Side-chain replacements in a nanobody against a Chitiniphilus superoxide dismutase family protein

The nanobody covers a patch of beta strands, adjoining loops and a little helix on its target, a superoxide dismutase family protein from Chitiniphilus. All structures and binding effects described here come from computation, not experiment.

Target sequence: MKHLSLLLAAAFSLPALAATAPPITQLSPASGSQVRGGVTLIDTADGLRVAGEITGLSPGAHGFHVHVRGNCSAPDASSAGDHYNPDAHPHGDPDPSRHHAGDLGNIEADAQGRATVAVVVPGLTAADLKGRALVVHDKPDDLRTQPSGASGDRIACGVIH

Starting nanobody: QVQLQESGGGLVQAGGSLRLSCAKSGRTSIVAATGWFRQAPGKEREFVAAILWASGTTNYADSVKGRFTILRDKGMNTAYLQMNSLEPEDTAVYYCAASYMQYLRGGGAHFWGQGTQVTVSS

Numbering is sequential along each chain and follows no antibody scheme. At the start, the binder's CDR1 loop meets target D46, V120 and P122, and CDR2 reaches target E108. CDR3 spreads from target P94 and P96 to the strand running from T116 to V119. Each round tests one replacement in the working design, the best sequence up to that point.

Round 1 tests L104I in CDR3, where the binder's leucine has no lasting contact with the target. The predicted verdict is essentially unchanged binding. Isoleucine also stays clear of the target, so moving the branch in this side chain seems to matter little here. Leucine is retained.

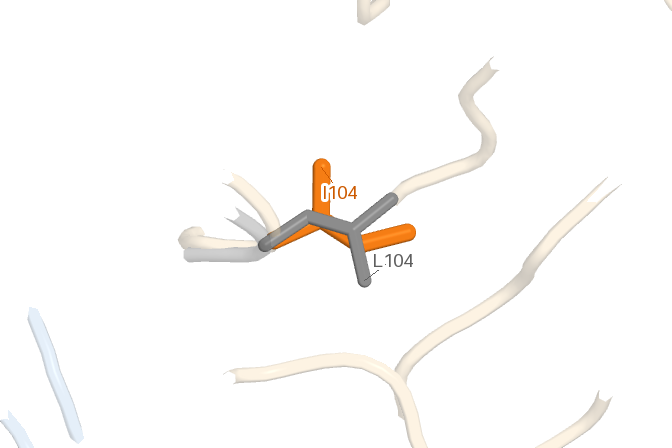
L104I, with no target residue near enough to draw, in the close-up colours of gray for the old side chain, orange for the new and blue for any target residues. Each close-up shows one of several predicted models, with close polar atoms joined by dashes; a bond that most other predictions lack is treated as absent in the text.

Round 2 tests Q102Y in CDR3. The glutamine hydrogen-bonds to the backbone of target T116 and A118 and lies against V117, A118 and V119. Relative to the working design, the replacement makes a far poorer predicted binder. The variant has no reliable placement on the target. An amide can both donate and accept hydrogen bonds along a strand, and a bulky ring probably cannot reproduce that fit. Glutamine stays.

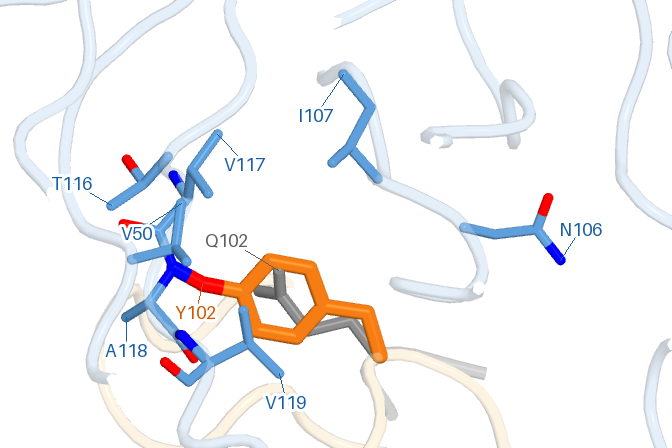
Q102Y beside target N106, I107 and T116 to V119.

Round 3 tests G106T at a CDR3 glycine that only grazes target R144. If it goes ahead, the working design is expected to be roughly matched as a binder. Threonine forms no persistent contact, and although binder R27 now rests against target D46, no net benefit appears. Glycine is kept.

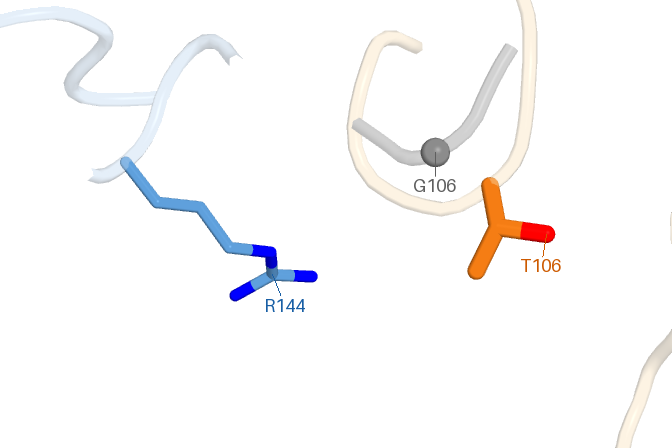
G106T near target R144.

Round 4 tests T57I in CDR2, where threonine just brushes target E108. The computed flag is a possible affinity gain. Isoleucine lies against target E108 and D110, while elsewhere binder R27 gains packing on target D46 and binder M101 loses it on target G105. Acidic side chains have carbon stems as well as charged tips, and the larger nonpolar residue plausibly covers these better. T57I enters the working design.

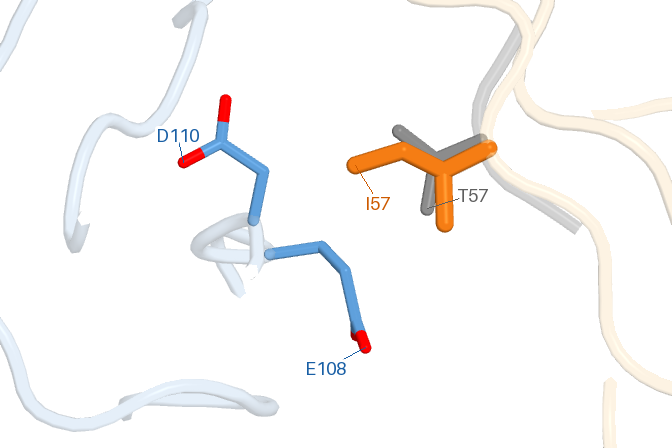
T57I beside target E108 and D110.

Round 5 tests Y100F in CDR3. The tyrosine sits against target P96, H99 and P122 and hydrogen-bonds to H99. Per the model, the replacement probably lowers affinity sharply. No dependable pose emerges. Phenylalanine keeps the ring but lacks the hydroxyl, which suggests that the bond to H99 helps seat this version of the binder. Tyrosine remains.

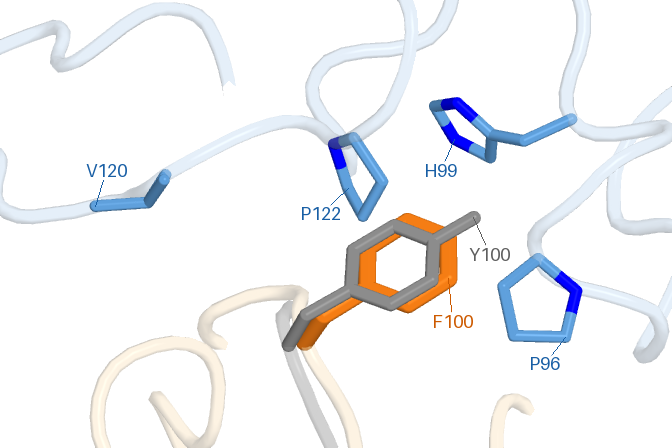
Y100F among target P96, H99, V120 and P122.

Round 6 tests A109Y at a CDR3 alanine in marginal contact with target P94. The predicted verdict is greatly improved binding. The tyrosine itself makes no stable contact with the target, but other CDR3 residues gain some. Binder Y103 settles on target G105, binder L104 meets target E108, and binder R105 forms a salt bridge with that glutamate. The effect appears indirect, perhaps because the ring supports a loop shape that presents these residues well. A109Y is carried forward.

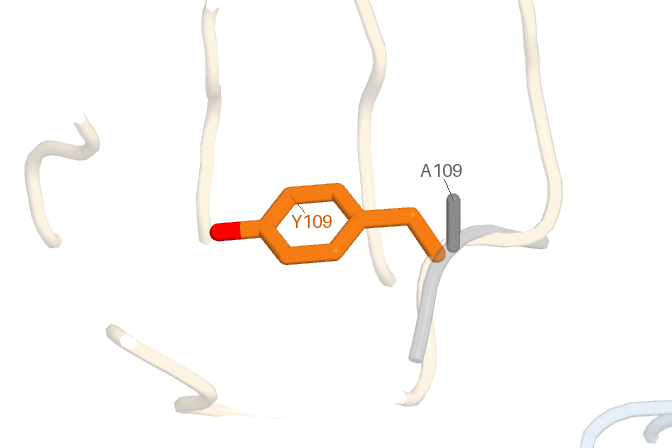
A109Y, with no target residue close enough to be shown.

Round 7 returns to L104I, with the binder's leucine now lying against target E108. Relative to the working design, this makes a better predicted binder. Isoleucine keeps the E108 contact, and binder Y103 gains one with target N106. Branching closer to the backbone may steady this part of the loop. The contrast with round 1 suggests that the choice matters only once the position reaches the target. L104I joins T57I and A109Y.

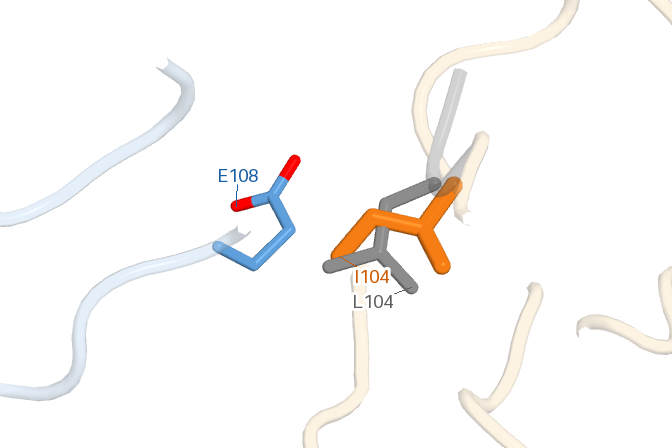
L104I next to target E108.

Round 8 tests Q102G. The binder's glutamine still bonds to the backbone of target T116 and A118, and it rests on A118 and V119. If the replacement goes ahead, the working design is expected to remain much the better binder. The variant cannot be placed with confidence. Glycine removes the side chain and loosens the loop, so excess bulk is probably not the only problem with replacing this glutamine, which is kept.

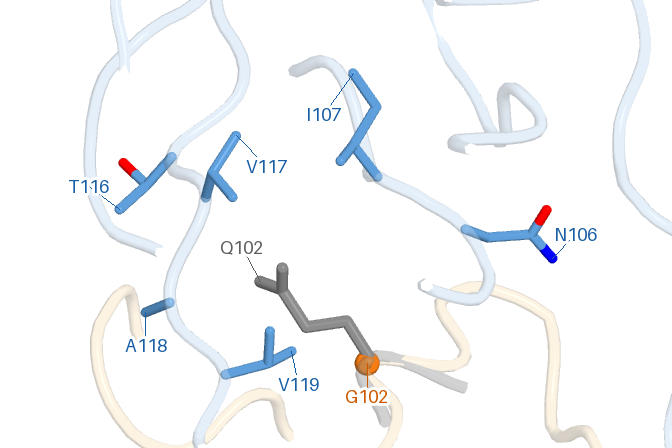
Q102G laid onto the earlier design's pose, with target N106, I107 and T116 to V119.

Round 9 tests R27Y in CDR1. The arginine lies against target D46, forms a salt bridge with it and hydrogen-bonds to its backbone. The computed flag is a possible large loss of affinity. The complex has no trustworthy pose. A rigid, neutral ring is probably a poor substitute for a flexible, positive side chain beside this acidic loop residue. Arginine stays.

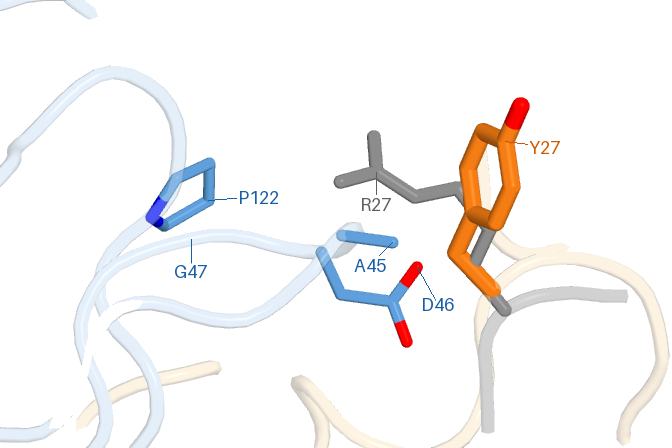
R27Y beside target A45, D46, G47 and P122.

Round 10 tests R27K, replacing the same arginine with its salt bridge, backbone bond and packing at target D46. Per the model, this probably leaves affinity about where it is. Lysine rests against D46 but shows neither polar interaction. Those particular bonds therefore seem dispensable, and a long, flexible, positive side chain may be enough. With no gain predicted, arginine is retained.

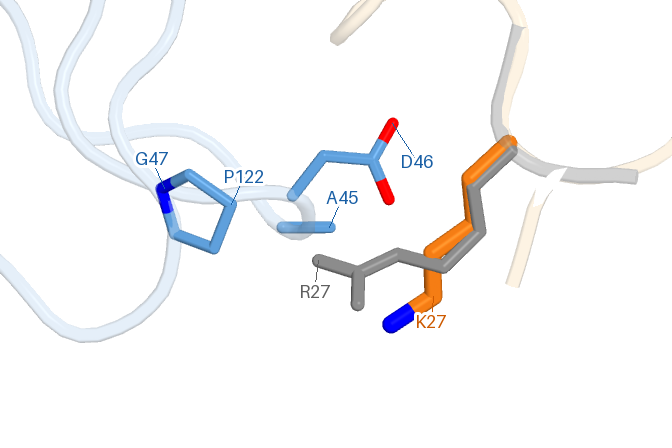
R27K beside target A45, D46, G47 and P122.

Round 11 tests M101L in CDR3, where methionine touches target H99, L104, G105 and V121. The predicted verdict is much the same binding. Leucine keeps contact with target L104 and G105 but not with H99 or V121. A nonpolar residue of similar size appears to suffice without methionine's full reach. The working design keeps methionine.

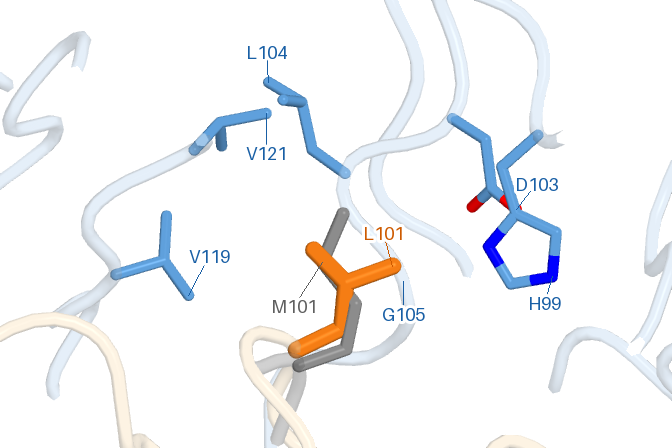
M101L among target H99, L104, G105 and V121.

Round 12 tests H110F in CDR3. The histidine lies along target P94, D95 and P96 and hydrogen-bonds to the backbone of P94. Relative to the working design, the variant is predicted to be an equivalent binder. Phenylalanine covers the same residues without the hydrogen bond. Flat rings stack well on proline, which may be what chiefly counts here. Histidine is left in place.

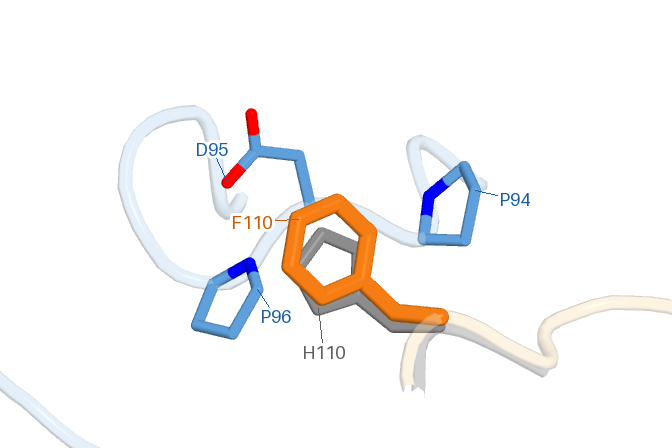
H110F against target P94, D95 and P96.

Round 13 tests Y103P at the CDR3 tyrosine that lies on target G105, N106 and L143. If it goes ahead, the working design is expected to be the better binder by a wide margin. No convincing pose is found. Proline removes the broad aromatic surface and also constrains the backbone next to binder Q102, and either change could be responsible. The replacement is dropped.

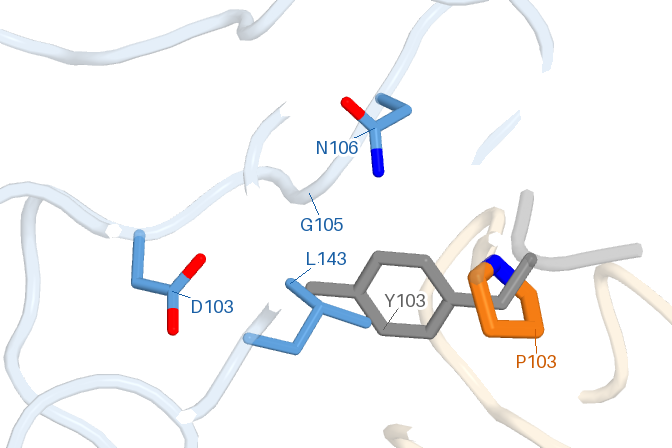
Y103P near target D103, G105, N106 and L143.

Round 14 tests Q102W, again at the glutamine that bonds to the backbone of target T116 and A118. The computed flag is a possible steep fall in affinity. The variant finds no reliable position on the target. Tryptophan can donate a hydrogen bond, but its large ring system presumably cannot match the amide's geometry against the strand. Glutamine is retained.

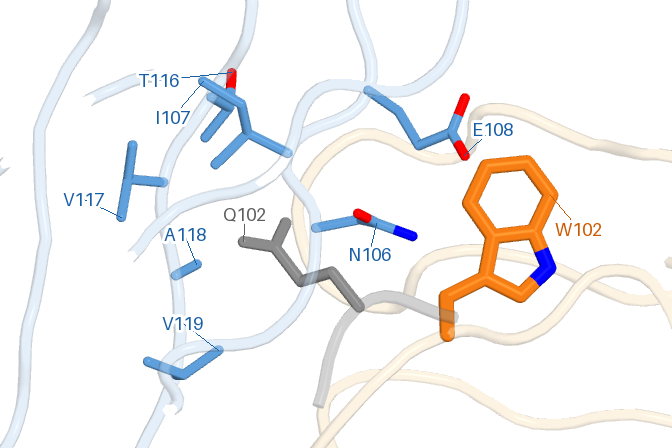
Q102W laid onto the earlier design's pose, with target N106 to E108 and T116 to V119.

Round 15 tests I104S, at the binder isoleucine that rests on target E108. Per the model, this probably lowers affinity a great deal. Serine holds no lasting contact, and binder H110 loses its packing on target P94. A small polar residue seems unable to supply the nonpolar bulk needed here, and the more distant loss hints that CDR3 as a whole sits less well. Isoleucine stays.

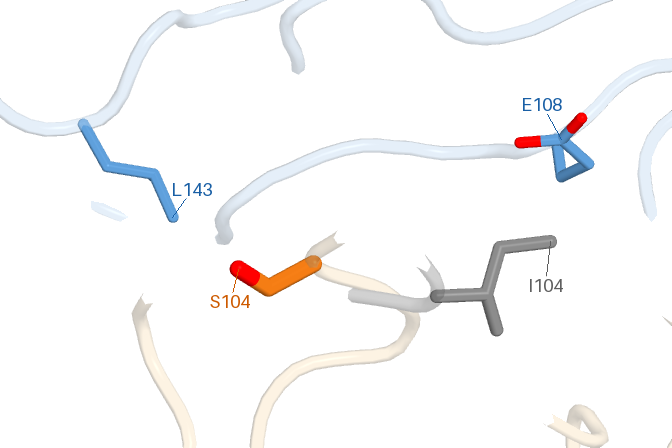
I104S near target E108 and L143.

Round 16 tests Q102K, replacing the glutamine that bonds to the target backbone at T116 and A118 and rests on A118 and V119. The predicted verdict is greatly reduced binding. The pose again cannot be established. Lysine is slender and flexible like glutamine, but it is charged and its side chain cannot accept a hydrogen bond. Together with the other variants, this points to a need for the neutral amide, which is kept.

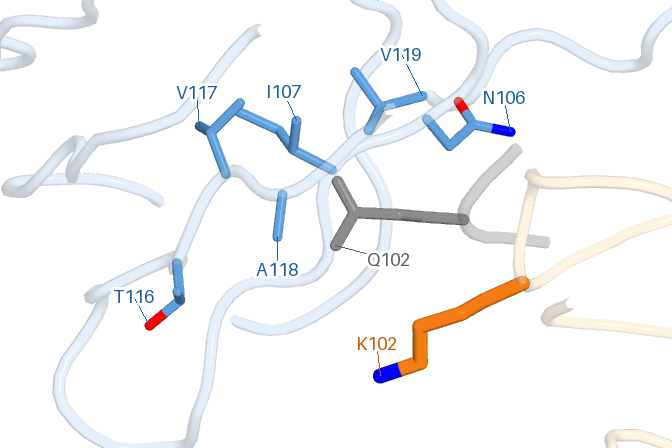
Q102K beside target N106, I107 and T116 to V119.

Round 17 tests Y103Q, at the tyrosine covering target G105, N106 and L143. Relative to the working design, this makes a poorer predicted binder. Glutamine only skims L143, and binder H110 no longer rests on target P94. The drop is smaller than with proline, but both results suggest that the ring's broad surface is valuable. Tyrosine remains.

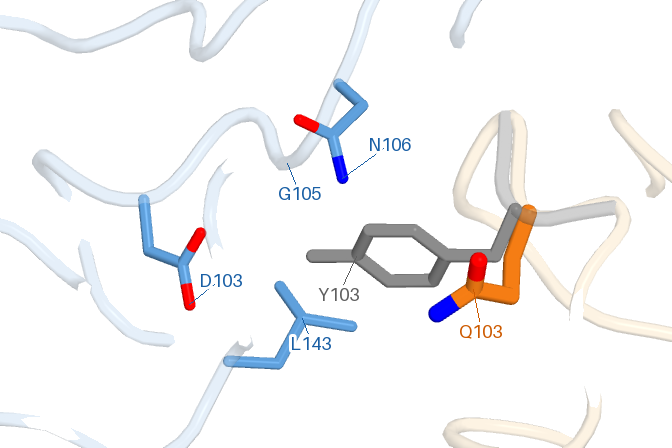
Y103Q near target D103, G105, N106 and L143.

Round 18 revisits Y100F. The binder's tyrosine now lies against target P96 and P122, without its earlier hydrogen bond to H99. If the replacement goes ahead, the working design is expected to be about matched. Phenylalanine touches both prolines and H99. The difference from round 5 may arise because the hydroxyl is no longer engaged, or because the intervening replacements hold the interface more securely. Tyrosine is kept.

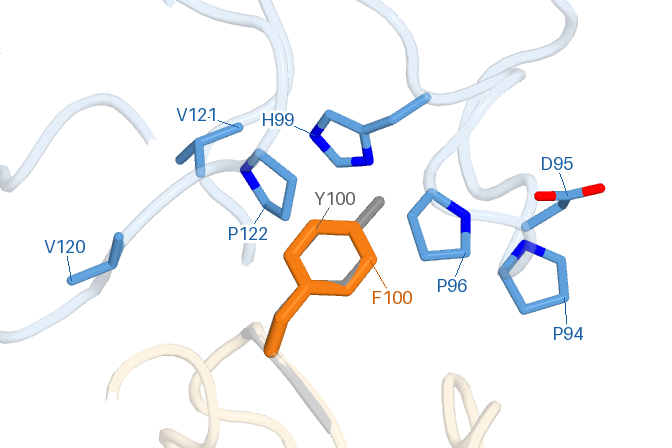
Y100F among target P94 to P96, H99 and V120 to P122.

The best design overall carries T57I, L104I and A109Y. It is predicted to bind far better than the starting nanobody, and its interface is modelled with confidence.

Final nanobody: QVQLQESGGGLVQAGGSLRLSCAKSGRTSIVAATGWFRQAPGKEREFVAAILWASGITNYADSVKGRFTILRDKGMNTAYLQMNSLEPEDTAVYYCAASYMQYIRGGGYHFWGQGTQVTVSS

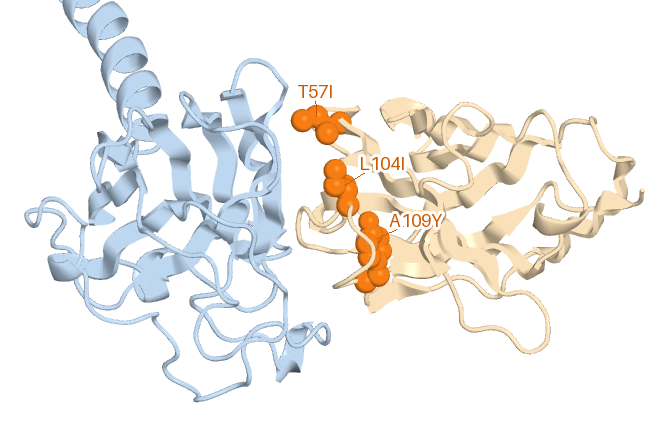
The whole final complex, with the target in pale blue, the binder in pale orange and the side chains that differ from the start as orange spheres.

For this target, the predictions favor a binder built around CDR3, with glutamine at 102 to meet the backbone of target T116 and A118 and tyrosine at 103 over target G105, N106 and L143. Around target E108, they favor isoleucines at binder positions 57 and 104, with binder R105 supplying a salt bridge. Tyrosine at binder position 109 brings a large predicted gain, apparently by shaping the loop.

Other binder positions allow some choice. Arginine or lysine at 27 suits target D46, methionine or leucine serves at 101, and histidine or phenylalanine at 110 covers target P94 to P96. Tyrosine is the safer ring at 100, since phenylalanine is tolerated only in the later design. The predictions argue against glycine, lysine or large aromatics at 102, proline or glutamine at 103, serine at 104 and tyrosine at 27.